# A nanobody interface with an archaeal chorismate mutase

The starting design is a 114-residue nanobody (VHH) that sits across helices and neighbouring loops of an archaeal chorismate mutase.

Target sequence: MPLKEVRARIENLDNKILELIEQRTGLSKEVLDAKKASGLPINDVEQNKVVLDRVTNAATERGLDGESVRRVFEILIKMNIERQHELSGEGNLP

Starting nanobody: QVQLVETGGGLVQPGGSLRLSCTASGFAISLYRMTWYRQAPGKQRELVAVISSNGDKTNYTDSVRGRFTISRDNTKNMVYLQMNSLKPEDTAVYYCNVPRSNSWGQGTQVTVSS

The two are predicted to dock like this:
Amino acid sequence: MPLKEVRARIENLDNKILELIEQRTGLSKEVLDAKKASGLPINDVEQNKVVLDRVTNAATERGLDGESVRRVFEILIKMNIERQHELSGEGNLP
Amino acid sequence: QVQLVETGGGLVQPGGSLRLSCTASGFAISLYRMTWYRQAPGKQRELVAVISSNGDKTNYTDSVRGRFTISRDNTKNMVYLQMNSLKPEDTAVYYCNVPRSNSWGQGTQVTVSS
Repeated sequence: MPLKEVRARIENLDNKILELIEQRTGLSKEVLDAKKASGLPINDVEQNKVVLDRVTNAATERGLDGESVRRVFEILIKMNIERQHELSGEGNLP
Repeated sequence: QVQLVETGGGLVQPGGSLRLSCTASGFAISLYRMTWYRQAPGKQRELVAVISSNGDKTNYTDSVRGRFTISRDNTKNMVYLQMNSLKPEDTAVYYCNVPRSNSWGQGTQVTVSS
């Protein structure tokens, strides 16, 4: 397969990844609203740990570097946490 | 399993200094803003200092601005509070935590007495 064709396929995958990131980040408002309705705090440290352990294990099962995938999801979770702060009027440090 | 342990408190004279440490276990602090709070007897817990997740931004309550410095070391999973020019009004139990969270450590007592 020519390099140009491989690069085009990667670009298509990158666009799909961006779409999924957008959808995932967009759920920050729904998560925040559900937490407010249930009286739960924004930062659920235990649940974030559960998610990271799960994706690390799933990445390893798929033959990926678990630590690298964990770092990707850490960034995604960090983005969602900061988005929830922004939606709560805490975009700046109090 | 999630735990925050504050250390470094003690008895000091006015004008003295203390360095508080917060050790987190069971989670990575790198995902979160981190905050120091304090609670004096008979008073509500109040914000003292906050630091962004990567450490590039900080803020302080007015009564400690210029005297206290919050910092973090994400690789060691630790947060610090350097307290200089201590005053009797700073006497309190100091806690670190993730903002907007329900988990609290035992705190560390700081007593400033003349």

Residues are numbered sequentially along each chain, not by an antibody scheme. All structures and outcomes here are computational predictions, and none is a laboratory measurement.

In CDR1, the binder's Leu31 and Tyr32 lie against the target's helices, while its Arg33 forms a salt bridge with target Glu82. CDR2 meets the target's C-terminal tail at Leu93 and Pro94, and CDR3 runs along the target loop from Pro41 to Asn43. Each round alters the baseline, meaning the best design so far.

## The helical face and the adjoining loop

Round 1 makes the CDR1 substitution L31M, which is predicted to be advantageous. Leucine touches only target Glu74, whereas methionine also reaches Leu52 and Ile77. Its longer, flexible side chain probably fits this hydrophobic patch better. Met31 enters the baseline.

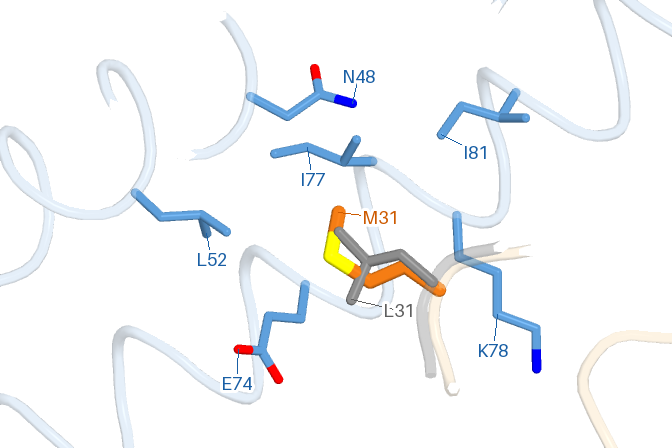
L31M, with the old side chain in gray, the new one in orange and target residues, including Leu52, Glu74 and Ile77, in blue. Dashes in these pictures mark polar contacts in a single prediction; a bond that most other predictions lack is treated as absent in the text.

With R100G in CDR3, round 2 comes out ahead in the prediction. Arginine has a salt bridge with target Glu90, contact with Ile42 and a backbone hydrogen bond with Asn43, while glycine merely grazes Pro41 and Asn43. The lost contacts do not explain the gain, though a large side chain may be awkward to accommodate here. Gly100 is carried forward.

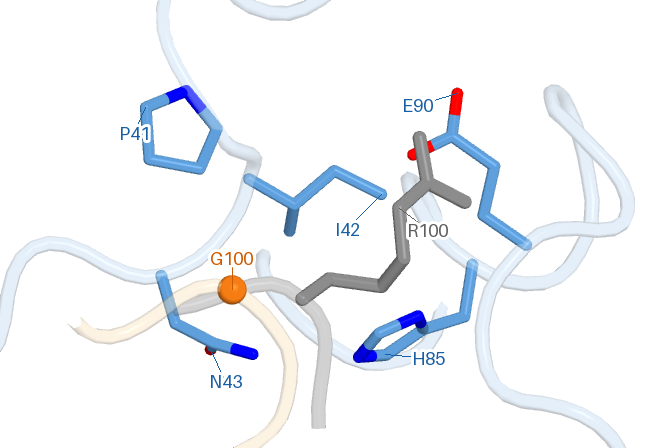
R100G beside target Pro41, Ile42, Asn43 and Glu90.

Round 3 tests Y32F in CDR1, and the modelled interface deteriorates sharply. Phenylalanine keeps tyrosine's contacts with target Asn43, Val45 and Ile81 but cannot hydrogen-bond to Asn48. This suggests that the hydroxyl matters, and Tyr32 stays.

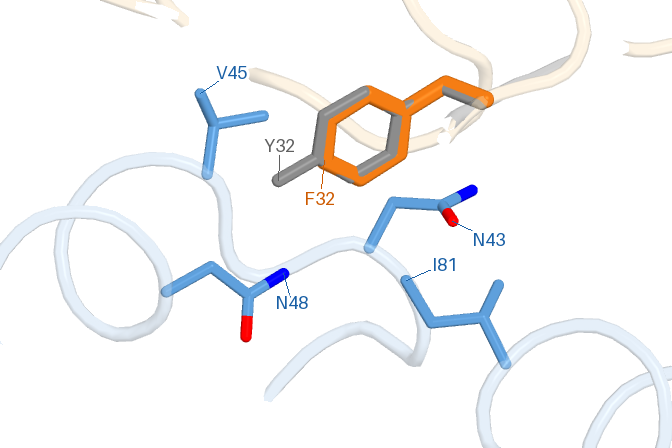
Y32F among target Asn43, Val45, Asn48 and Ile81.

## Around the target's C-terminal tail

The CDR2 substitution T58V, in round 4, is predicted to be tolerated, with no real gain or loss. Threonine and the similarly shaped valine both only brush target Leu93, so the threonine hydroxyl seems to contribute little. The baseline keeps Thr58.

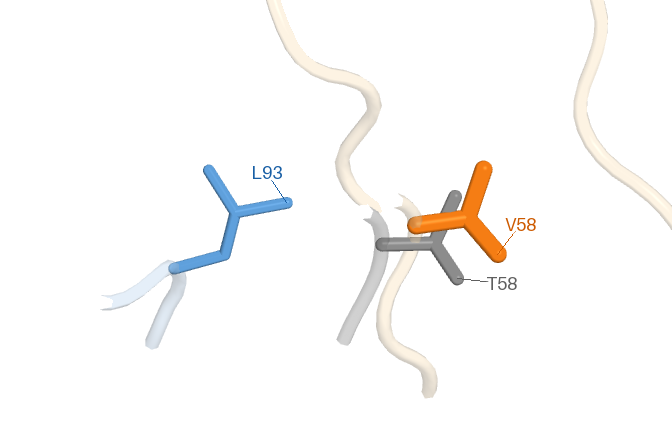
T58V near target Leu93.

In round 5, R33K in CDR1 is predicted to be severely damaging. Arginine pairs with target Glu82, lies against His85 and Leu93, and hydrogen-bonds to the Gly91 backbone. Lysine retains only the backbone bond, although binder Ser53 gains a hydrogen bond to Glu82. Positive charge alone appears insufficient without arginine's reach and broad guanidinium group, and Arg33 remains.

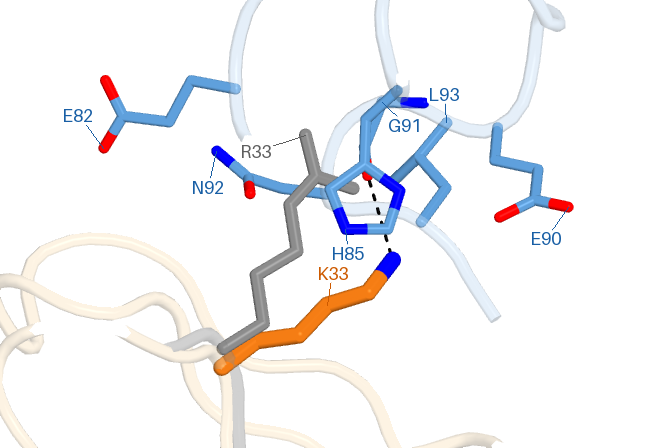
R33K with target Glu82, His85, Gly91 and Leu93.

Round 6 introduces N59Y in CDR2 and comes out level in the prediction. Asparagine's hydrogen bond to the backbone of target Asn92 gives way to ring contacts with Leu93 and Pro94. The two may be of similar value, and the substitution is not adopted.

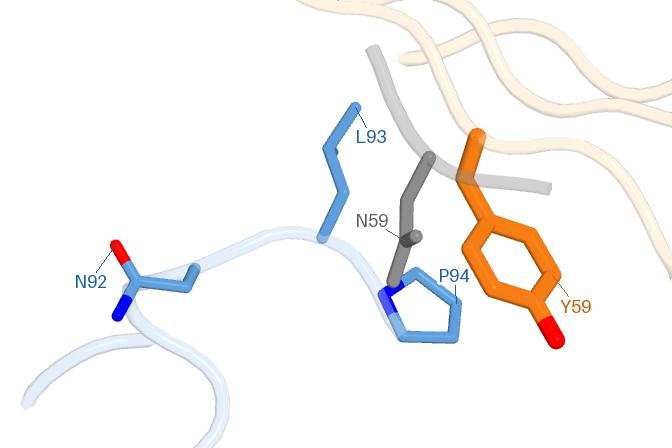
N59Y alongside target Asn92, Leu93 and Pro94.

N59R, in round 7, leaves the modelled interface about as good as before. Arginine loses the same hydrogen bond and only skims target Asn92 and Leu93. Since even this costs nothing evident, position 59 probably bears little load. Asn59 stays.

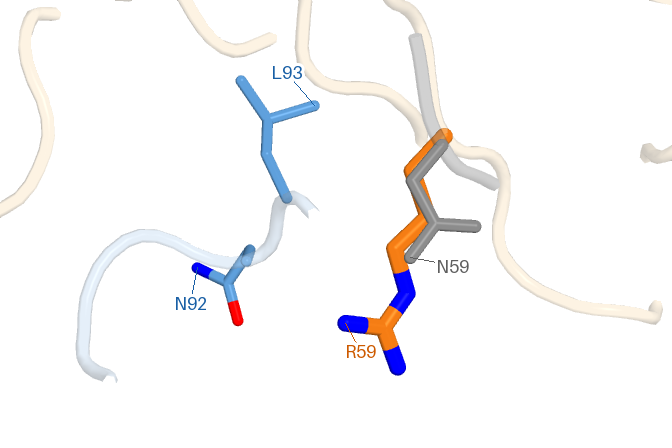
N59R next to target Asn92 and Leu93.

## CDR1 and CDR3 contacts

Round 8 combines Y32W and R33T and falls far behind in the prediction. The variant has no reliable placement on the target, so its contacts cannot be read. Tryptophan removes the hydroxyl that binds target Asn48, and threonine cannot form the Glu82 salt bridge. Either or both could be responsible, and neither is kept.

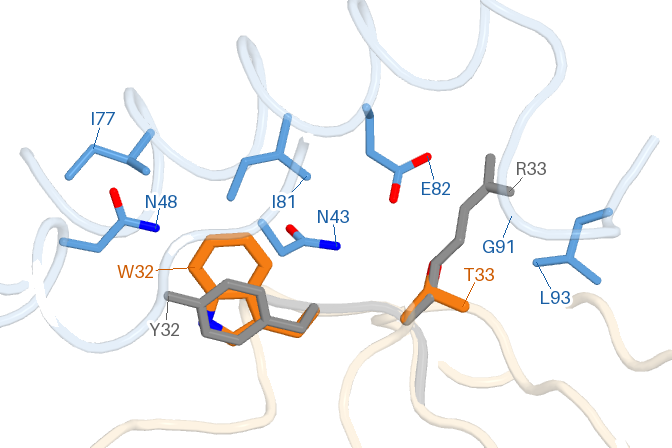
Y32W and R33T, laid onto the earlier design's pose, with target Asn48, Ile81, Glu82 and Leu93.

The reversion M31L, in round 9, is predicted to be damaging. Leucine touches target Glu74 and Ile77 but loses methionine's contact with Leu52. This agrees with round 1 and supports the idea that reach matters here. Met31 is retained.

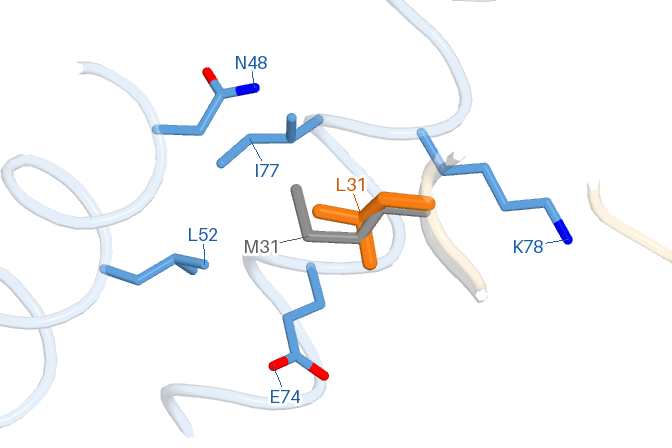
M31L facing target Leu52, Glu74 and Ile77.

The modelled interface deteriorates with G100Y in round 10. Where glycine grazes target Pro41 and Asn43, tyrosine rests against His85 and Glu90 and hydrogen-bonds to the latter. As with arginine, added contact does not help, perhaps because bulk strains CDR3. The baseline keeps glycine.

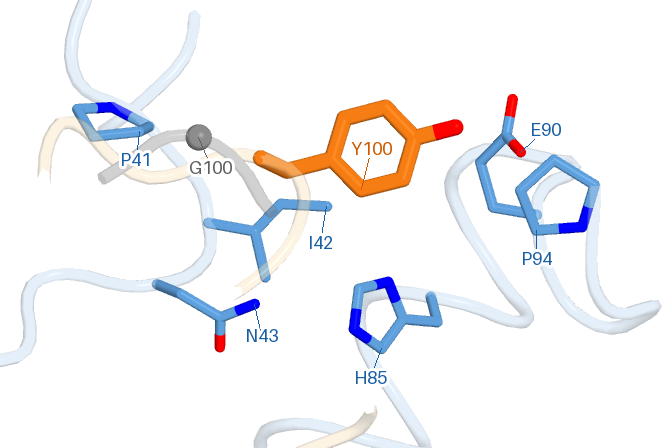
G100Y with target Pro41, Asn43, His85 and Glu90.

Round 11 makes Y32G, which comes out behind in the prediction. The ring contacts and the hydrogen bond to target Asn48 disappear, leaving a faint touch on Asn43. Binder Arg33 also loses its salt bridge and Pro99 its backbone bond to target Asn43, while binder Ser53 and Asn54 gain hydrogen bonds to target Glu82 and Lys78, respectively. Tyr32 may therefore help position the surrounding interface, and it stays. The contacts do not clearly explain why glycine costs less than phenylalanine.

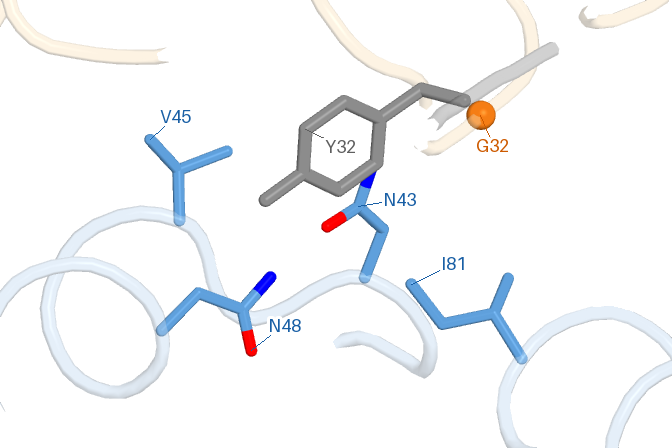
Y32G amid target Asn43, Val45, Asn48 and Ile81.

R33Y, in round 12, is predicted to be highly damaging. No dependable binding geometry emerges for the variant. A neutral ring cannot reproduce arginine's salt bridge with target Glu82, which plausibly contributes to the loss. Arg33 is kept.

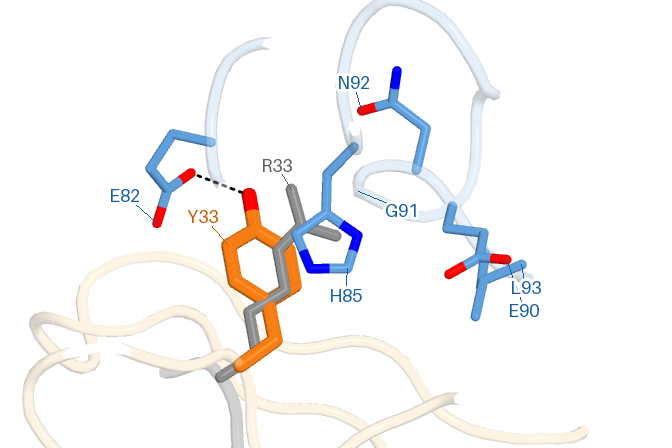
R33Y with target Glu82, His85, Gly91 and Leu93.

Round 13 places P99Y in CDR3, and the modelled interface improves. Tyrosine preserves proline's backbone hydrogen bond to target Asn43, adds contacts with His85, Glu90 and Pro94, and hydrogen-bonds to Glu90. Binder Leu47 and Asn59 also come into contact with target Pro94. A ring with a polar tip seems to suit this mixed surface, and Tyr99 joins the baseline. Tyrosine also meets target His85 and Glu90 from position 100, so the position supplying the contact appears to matter.

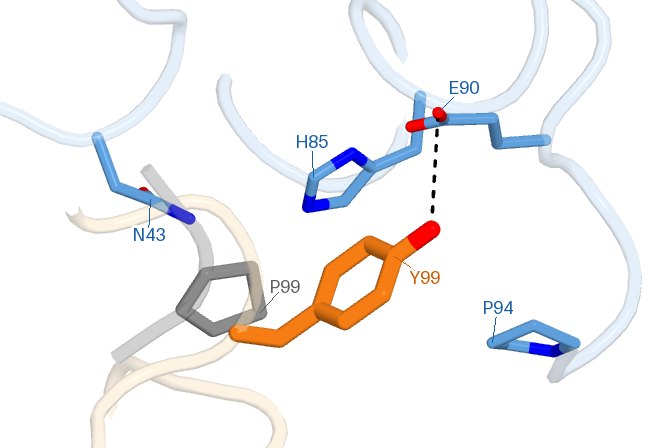
P99Y among target Asn43, His85, Glu90 and Pro94.

Together, M31L and Y99Q put round 14 behind in the prediction. Leucine loses methionine's contacts with target Asn48 and Leu52. Glutamine keeps tyrosine's hydrogen bonds and its contacts with target His85 and Pro94, but packs less against Glu90. Binder Gly100 gains a backbone bond with target Asn43, and binder Asn59 leaves Pro94. Because M31L is unfavorable alone, glutamine's own effect is unresolved. Neither substitution is adopted.

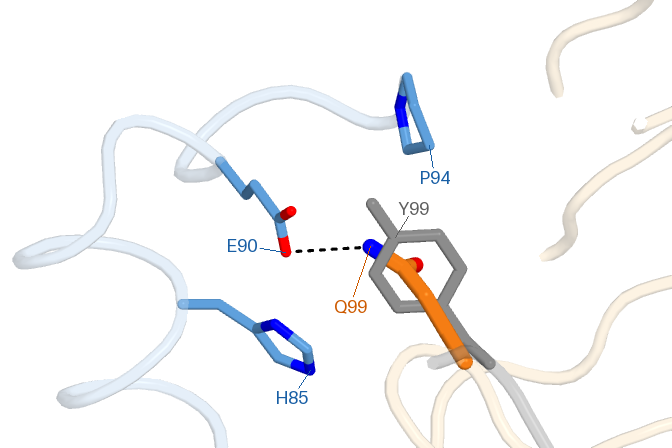
Y99Q near target His85, Glu90 and Pro94.

In round 15, G100F is predicted to be damaging. Glycine now only brushes target Pro41, whereas phenylalanine contacts Ile42 and His85 and makes a backbone hydrogen bond with Asn43. Binder Lys57 also reaches target Leu93. These gains do not account for the outcome, which again suggests a cost for bulk at position 100. Glycine stays.

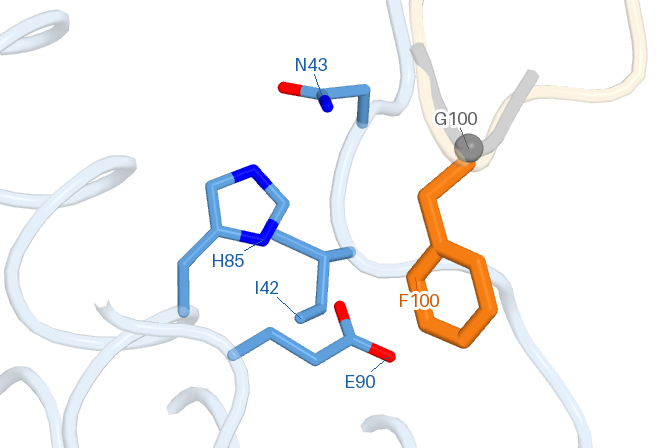
G100F against target Ile42, Asn43 and His85.

## Both flanks of the site

Round 16 pairs V50I in CDR2 with G100N in CDR3 and comes out ahead in the prediction. Isoleucine covers target Leu93 and Pro94, as valine does. Asparagine turns glycine's slight touch into close contact with target Pro41 and Ile42, hydrogen-bonds to the Ile42 backbone and makes a backbone bond with Asn43. Binder Lys57 and Asn102 gain contact with target Leu93 and Pro41, respectively, while binder Leu47 and Asn59 no longer rest on Pro94. A compact polar residue may suit the loop's backbone, but the two effects cannot be separated. Both substitutions are carried forward.

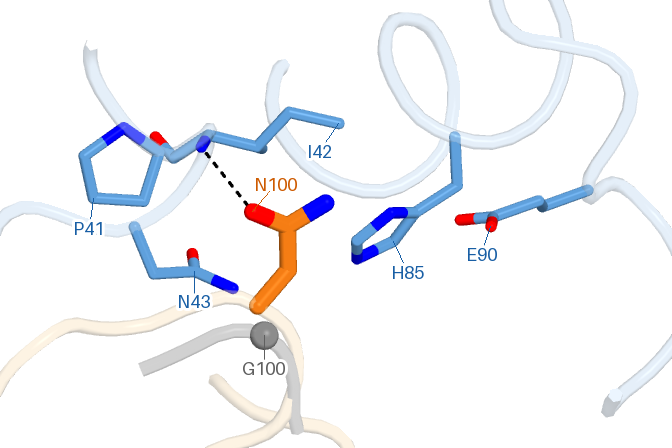
G100N beside target Pro41, Ile42 and Asn43.

With R33I and V98I in round 17, the modelled interface deteriorates greatly. Ile33 keeps only the contact with target Leu93, losing the Glu82 salt bridge, the His85 contact and the hydrogen bonds to the Glu90 and Gly91 backbone. In CDR3, Ile98 touches target Asn43 and Val45 just as valine does. Contacts along the tail also shift: binder Ile50 and Lys57 leave target Leu93 as Tyr99 reaches it, and Lys57 meets Pro94 as Asn59 loses its bond there. Earlier rounds make the loss of arginine the likelier cause, though it is not isolated here. Neither substitution is kept.

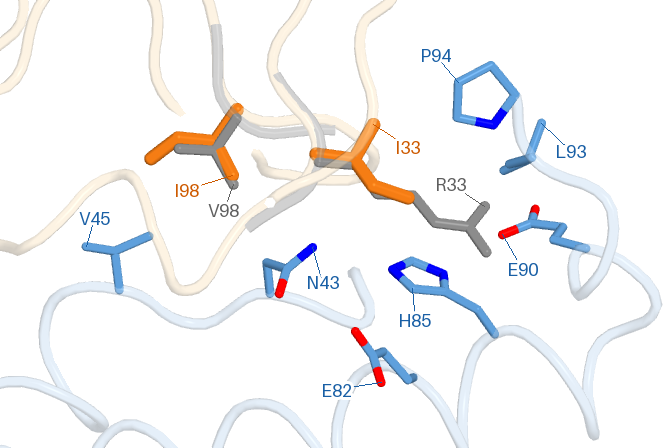
R33I and V98I with target Asn43, Val45, Glu82, His85 and Leu93.

## The interface as a whole

The best design comes from round 16 and differs from the start by L31M, V50I, P99Y and R100N. It comes out far ahead of the starting nanobody in the prediction, and its interface is modelled with confidence.

Final nanobody: QVQLVETGGGLVQPGGSLRLSCTASGFAISMYRMTWYRQAPGKQRELVAIISSNGDKTNYTDSVRGRFTISRDNTKNMVYLQMNSLKPEDTAVYYCNVYNSNSWGQGTQVTVSS

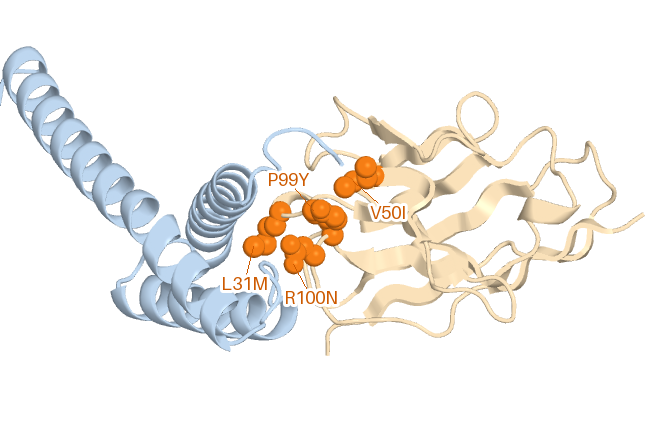
The whole final complex, with the target in pale blue, the binder in pale orange and the side chains that differ from the start as orange spheres.

The predictions favor a binder anchored by CDR1. Arg33 pairs with target Glu82 and binds the tail's backbone, Tyr32 offers a ring to target Val45 and Ile81 and a hydroxyl to Asn48, and Met31 extends to target Leu52 and Ile77. In CDR3, they favor tyrosine at position 99, facing target His85, Glu90 and Pro94, and a small residue at position 100, either glycine or, alongside Ile50, asparagine. Binder position 50 meets target Leu93 and Pro94 with a branched hydrophobic side chain, while positions 58 and 59 accept the alternatives tried.

The predictions argue against replacing the binder's Arg33 or Tyr32, even with close relatives, against leucine at position 31, and against arginine or aromatic rings at position 100, even where these add contacts.